The target is an archaeal glutaredoxin domain-containing protein. Its binding site combines a helical face with neighboring loops, offering nonpolar side chains, exposed backbone and a few charges to a 75-residue helical minibinder.

Target sequence: MKKTILFVMPSCDKCIDIKRYFDEKNISYKLYNIATIEGMDEFKRIYNKIKDQIKHNPDGSVCIPVVLFFDDKENLINAANSLDEVKRITEHASLRELNQG

Starting binder: NSSREELIAIFRRLRESGDMDEGEEALMIFILLQYLKENPERLREVVEEAKSMSNKEVLEMLRRIQDEYAREEEQ

Structure prediction before any mutation:
């Protein structure tokens, strides 16, 4: 089963835009707020797998939001830090799914 | 030294001591700088208090601030 994860933070307009897009498109995703213990623990669990594929700021912090697309074997297929990137990824995936049936 | 640079140095201290891992550092720097960007007096206070604290005490303080940030969104 494919898995989509969205990491957000409080008061984040870019995060709200991505969440709204997923909701409007009925795209299933797991949401984590990085300010919570649960969100922090999940990010820590996967960070070494994803760190070379996500954006960081010059101070070493991670760019939020983070969207991760995994295949059904938990391999990272794509990562995104913006709505435009998310749309590009998901619209290509939707076209592929229609062609494959 | 700006208070932001001093806060980043505090996180690096915790990383080097093994009290914080790389992923936690990458997120916690972001969280605290975002939360404290509109509260420069609070940021200065955090940095000054940390100078006299053990690593465990600093971690507890940072966790309380993280919790405040999460609760403010829910309010």
């Amino acid at each position: 089963m494919k898995k989509t994860i969205l990491f957000v933070m409080p008061s984040c307009d870019k995060c709200i835009d991505i969440k709204r897009y997923f909701d409007e498109k009925n795209i299933s995703y797991k949401l984590y707020n990085i300010a919570t213990i649960e969100g922090m623990d999940e990010f820590k669990r996967i960070y070494n797998k994803i760190k070379d594929q996500i954006k960081h700021n010059p101070d070493g912090s991670v760019c939020i939001p983070v969207v991760l697309f995994f295949d059904d074997k938990e391999n990272l297929i794509n990562a995104a830090n913006s709505l435009d990137e998310v749309k590009r990824i998901t619209e290509h995936a939707s076209l592929r799914e229609l062609n494959q049936g | 030294n700006s208070s932001r640079e001093e806060l980043i140095a505090i996180f690096r201290r915790l990383r080097e001591s093994g009290d914080m891992d790389e992923g936690e550092e990458a997120l916690m720097i972001f969280i605290l700088l975002q939360y404290l960007k509109e509260n420069p007096e609070r940021l200065r206070e955090v940095v000054e208090e940390a100078k006299s604290m053990s690593n465990k005490e600093v971690l507890e303080m940072l966790r309380r601030i993280q919790d405040e940030y999460a609760r403010e969104e829910e309010q």

The binder's second helix lies across target M9, I34, M40, F43, Y47, V62 and I64, with acidic side chains near target K44 and K51. Its fourth helix meets the loops around target P10 and A35. All structures and outcomes here come from computation, and no affinity has been measured.

We begin with A to I at position 26, in the binder's second helix. The alanine rests against target Y47 and makes a backbone hydrogen bond with target V62. The mutant should bind the target less avidly than the starting design. It has no reliably modelled pose, but a branched side chain probably fits poorly where the two backbones come so close. The alanine stays.

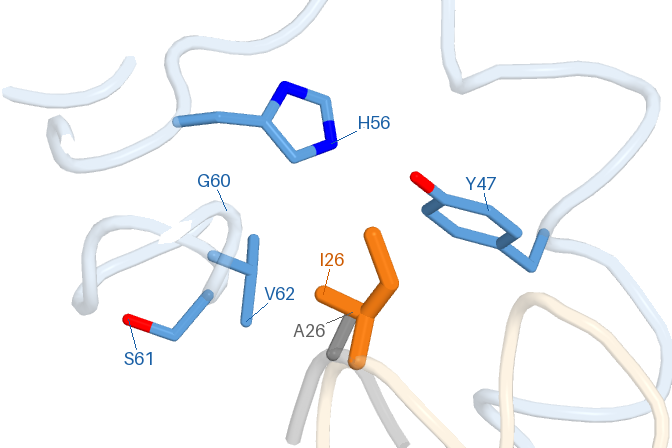
A to I at position 26 beside target Y47, S61 and V62, with the old side chain gray, the new one orange and target residues blue. Only one of the repeated predictions is pictured each time, with dashes for its possible hydrogen bonds; a bond that most other predictions lack is treated as absent in the text.

Next is D to R at position 21, a binder loop residue lying against target K44. This variant's affinity is predicted to decrease. Its placement is uncertain too, though putting a positive charge beside a lysine is a plausible cause. The aspartate is kept.

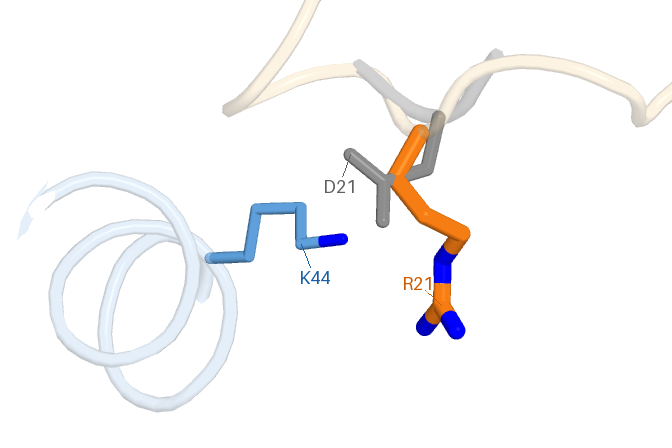
D to R at position 21, with target K44.

One mutant pairs F to W at position 30 with E to F at position 73. The phenylalanine contacts target M9 and I64, while the glutamate, in the fourth helix, touches target P10 and hydrogen bonds to target N33. With both replacements, the modelled interaction is essentially undisturbed. The tryptophan also reaches target S61, the new phenylalanine keeps P10 without the hydrogen bond, and binder M28 settles on target M40. Gains and losses may cancel, and neither replacement is adopted.

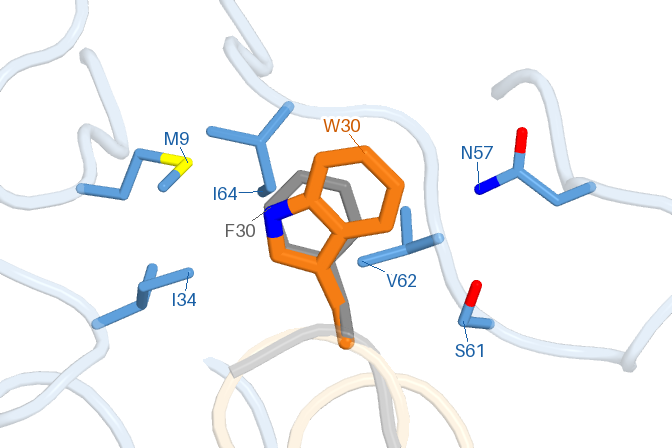
F to W at position 30, near target M9, S61 and I64.

M to F at position 28 alters a second-helix residue that only grazes target M40. The mutant should bind less avidly than the starting design. No dependable pose emerges, so I can only suggest that a rigid ring is harder to accommodate than flexible methionine, which stays.

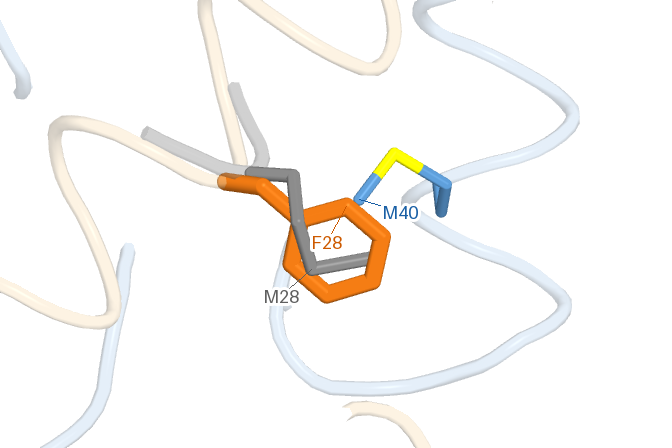
M to F at position 28, with target M40.

With L to I at position 27, we reach a binder residue nestled among target I34, M40, F43, V62 and I64. Predicted affinity is maintained. Isoleucine holds the first three contacts and gives up the other two, while binder M28 gains contact with target M40. The exact shape of leucine seems unimportant, but the starting design remains the best so far.

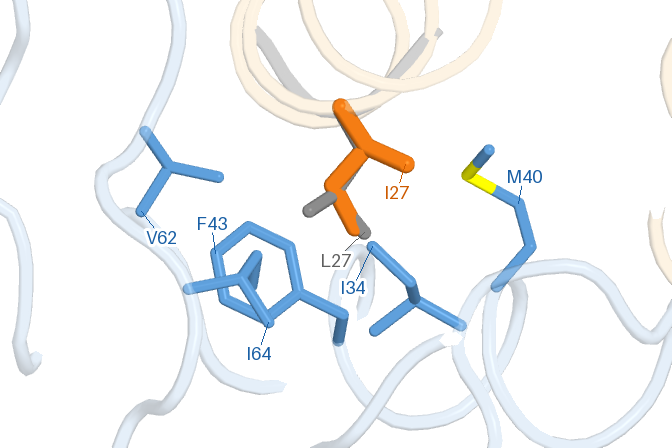
L to I at position 27, among target I34, M40, F43, V62 and I64.

F to A at position 30 removes the ring that lies on target M9 and I64. Due to this replacement, the predicted interaction is reinforced. Alanine only brushes the target, but binder Q34 gains a hydrogen bond to the backbone of target S11. Since tryptophan was tolerated, a simple clash is unlikely; perhaps the small side chain lets the helix settle differently. This becomes the best design so far.

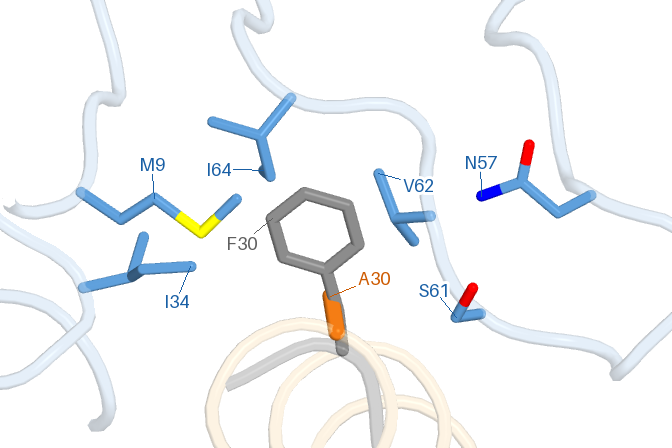
F to A at position 30, near target M9, S61, V62 and I64.

The next mutant combines R to H at position 4, E to P at position 22, M to V at position 28 and A to I at position 30. Binder R4, in the first helix, forms a salt bridge with target D59, and binder E22 forms one with target K51 while touching target Y47. The methionine meets target M40, and the alanine skims the surface around target V62. This mutant should bind far less avidly than the best design so far, and is dropped. Its pose cannot be trusted. Giving up both salt bridges is an obvious suspect, but no single replacement can be blamed.

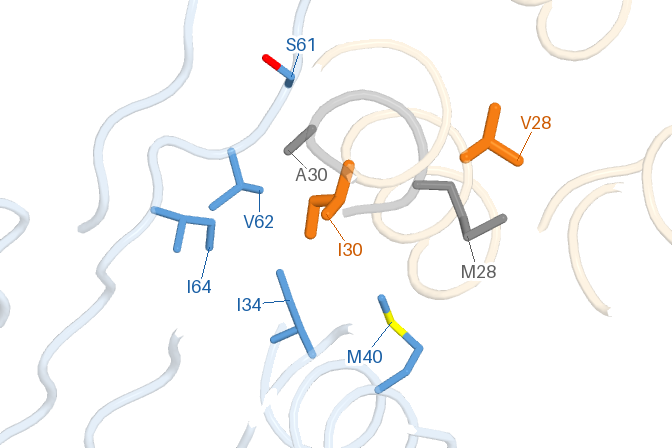
A to I at position 30 and M to V at position 28, near target I34, M40, V62 and I64.

E to K at position 38 reverses a second-helix charge that has no persistent contact with the target. The variant's predicted affinity increases greatly. The lysine makes no steady contact either, although binder Y69 regains its packing against target M9 and A35. The contacts do not really explain so large an effect, which may involve longer-range electrostatics or the binder's own fold. K38 is carried forward.

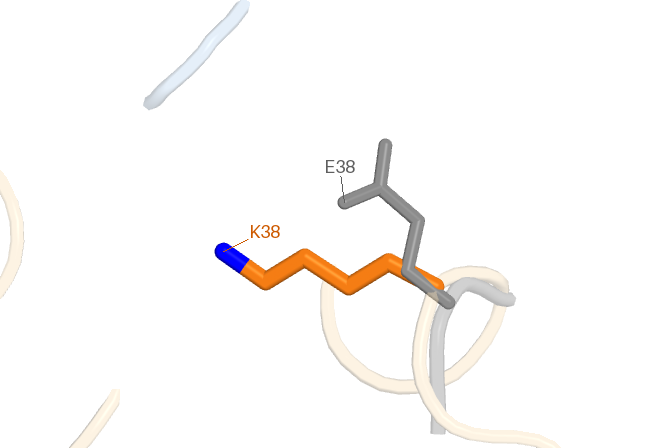
E to K at position 38, with no target residue close enough to be drawn.

D to Y at position 21 revisits the binder loop, where the aspartate now only just reaches target K44. Due to the replacement, the modelled interaction is undermined. Tyrosine makes equally little contact. Taken with the arginine result, this suggests that a small acidic residue suits the lysine's neighborhood even without close pairing, and D21 stays.

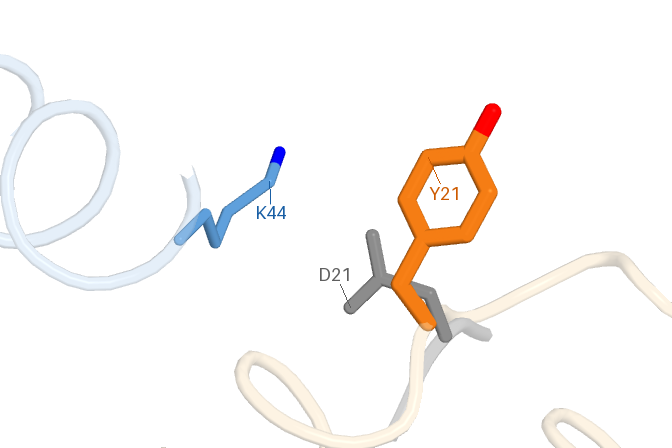
D to Y at position 21, with target K44.

Now L to G at position 27 comes with Q to N at position 34. The leucine contacts target I34, M40, F43 and V62; the glutamine lies on target M9 and bonds to the backbone of target S11. The mutant should bind more avidly than the best design so far. Glycine hardly touches the old patch, asparagine keeps M9 but loses the hydrogen bond, and binder I31 gains target M9 and A35. Shorter side chains may let the helix sit closer, though their contributions cannot be separated. Both are retained.

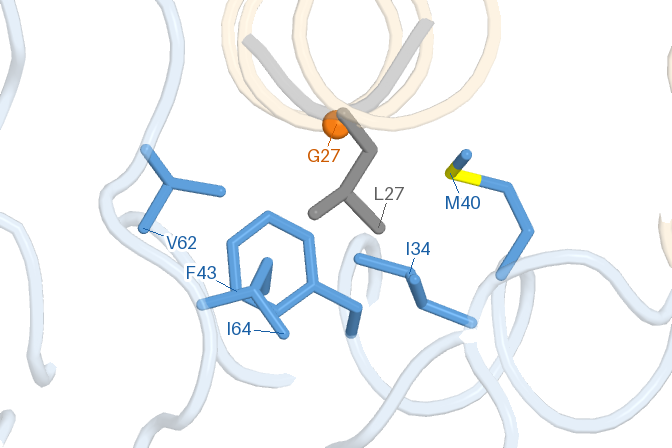
L to G at position 27, facing target I34, M40, F43 and V62.

Another mutant carries I to F at position 8, E to Q at position 24, M to K at position 28 and Q to L at position 66. The isoleucine touches target D59, the glutamate and methionine both meet target M40, and the glutamate also pairs with target K44. The glutamine, in the fourth helix, lies on target A35 and bonds to its backbone. Predicted affinity decreases sharply. F8 and Q24 preserve their packing, but the salt bridge and hydrogen bond disappear, and K28 and L66 make only glancing contact. Those polar losses could together account for the drop, and the set is discarded.

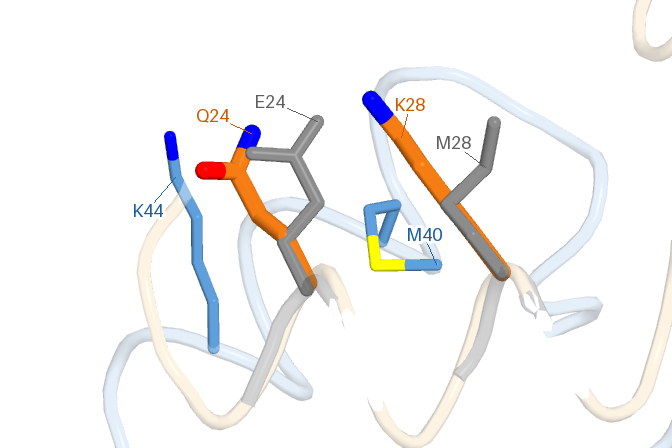
E to Q at position 24 and M to K at position 28, with target M40 and K44.

V to I at position 47, in the third helix and without steady target contact, is paired with Q to M at position 66, where the glutamine bonds to the backbone of target A35. Due to this pair, the predicted interaction is undermined. The isoleucine stays clear of the target, and methionine touches A35 without the bond. Binder K38 gains a hydrogen bond to target S11, but binder Y69 loses its bond to target P10, and binder R63 approaches the like charge of target K44. The fourth helix may have shifted unfavorably; neither replacement is kept.

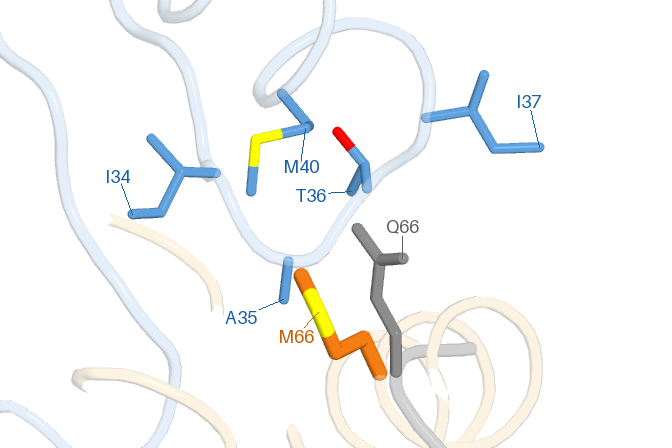
Q to M at position 66, near target I34, A35 and T36.

D to E at position 67 lengthens a fourth-helix side chain with no lasting target contact. The mutant should bind about as well as the best design so far. Glutamate just reaches target I37, presumably too lightly to matter, and the aspartate stays.

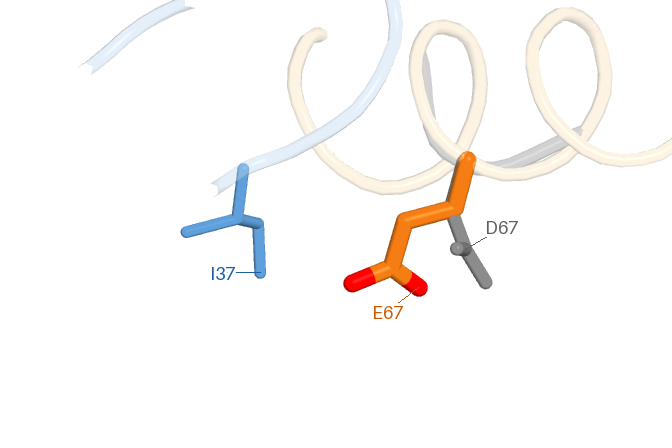
D to E at position 67, with target I37.

Then come I to V at position 29, A to K at position 30, L to I at position 33 and Y to E at position 69. The first three, in the second helix, respectively touch target S61, rest on target V62 and graze target D59. The tyrosine covers target P10 and A35 and bonds to the P10 backbone. The variant's computed affinity decreases greatly. V29 and I33 change little, K30 meets target M9, E69 keeps only its P10 packing, and binder E24 leaves target M40. Placing charges against nonpolar surface is a likely cost, though untested separately. All are set aside.

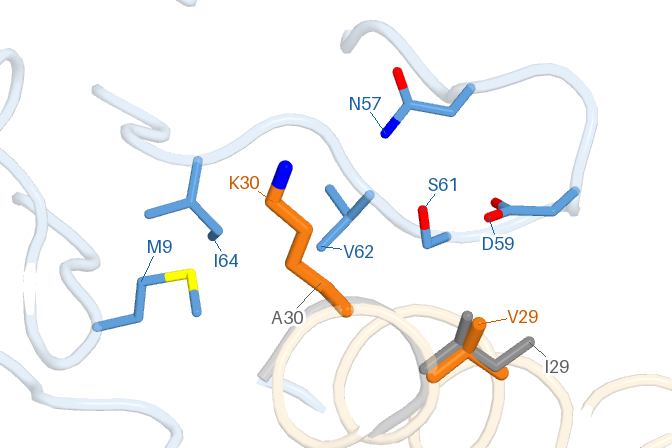
A to K at position 30 and I to V at position 29, near target M9, S61 and V62.

Q to M at position 66 is now made alone, replacing the amide that bonds to the backbone of target A35. Due to this replacement, the modelled interaction is undermined. Methionine still touches A35, and binder E73 gains a bond to target S11, but binder I8, M28 and A70 lose contacts while binder R63 again nears target K44. In this setting the glutamine's bond seems to help position the helix, and it stays.

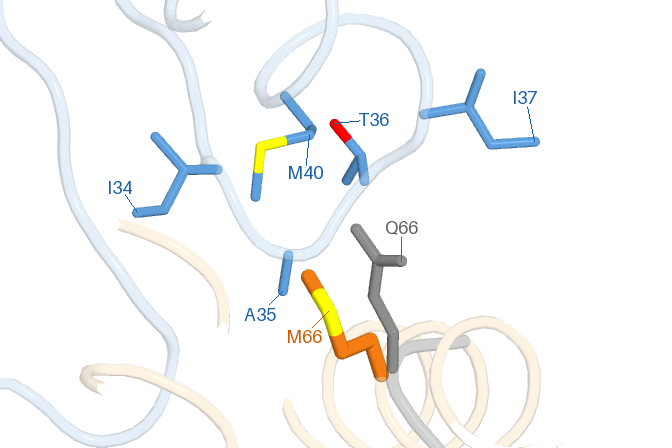
Q to M at position 66 alone, near target I34, A35 and T36.

The next mutant brings together I to K at position 29, I to V at position 31, Q to M at position 66 and Y to I at position 69. Binder I29 touches target S61, binder I31 lies on target M9, I34 and A35, and the glutamine and tyrosine bond to the backbones of target A35 and P10, respectively. It should bind more avidly than the best design so far. Both those bonds go, although M66 still meets A35, I69 meets P10 and V31 keeps its predecessor's contacts. K29 adds a bond to the backbone of target D59, binder N34 bonds to the backbones of target P10 and S11, and binder D21 forms a salt bridge with target K44. These gains plausibly outweigh the cost of methionine, though no one replacement can be credited. All four are kept.

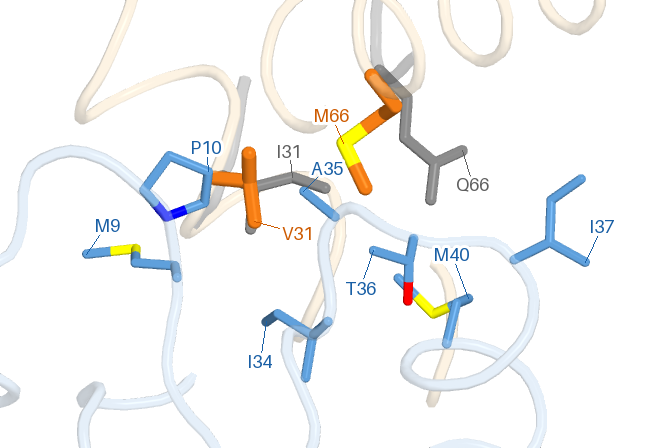
I to V at position 31 and Q to M at position 66, near target M9, I34 and A35.

That design is the best overall, and is predicted to bind far better than the start, with a confidently modelled interface.

Final binder: NSSREELIAIFRRLRESGDMDEGEEAGMKAVLLNYLKKNPERLREVVEEAKSMSNKEVLEMLRRIMDEIAREEEQ

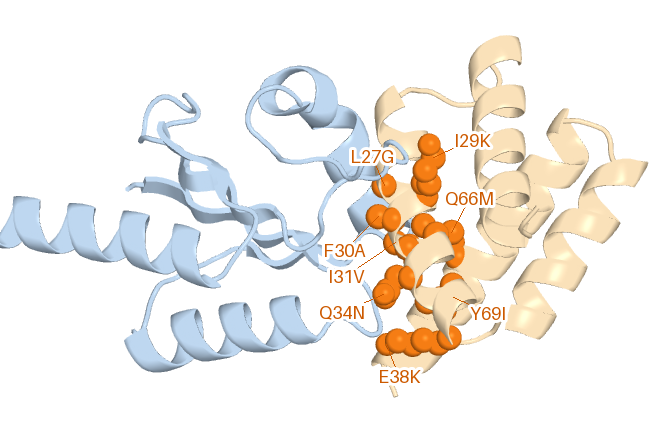
The whole final complex, with the target pale blue, the binder pale orange and side chains that differ from the start as orange spheres.

For this target, the predictions favor a second helix with small side chains facing the nonpolar patch: alanine at binder position 26 against target Y47 and V62, alanine at 30, and glycine at 27, the last tested only alongside asparagine at 34. A modest hydrophobic residue at 31 covers target M9, I34 and A35. Around this center, they favor acidic residues at binder positions 21, 22 and 24 for target K44 and K51, basic residues at 4 and 29 near target D59, and an amide at 34 for the backbone of target P10 and S11. Lysine at 38 is strongly favored, for unclear reasons.

On the fourth helix, the predictions favor nonpolar packing from binder position 69 on target P10 and contact from 66 with target A35, where glutamine is preferable to methionine unless other replacements compensate. They argue against branching at binder position 26, a ring at 28, arginine or tyrosine at 21 and, more tentatively, charges at 30 and 69 or giving up the salt bridges around the rim.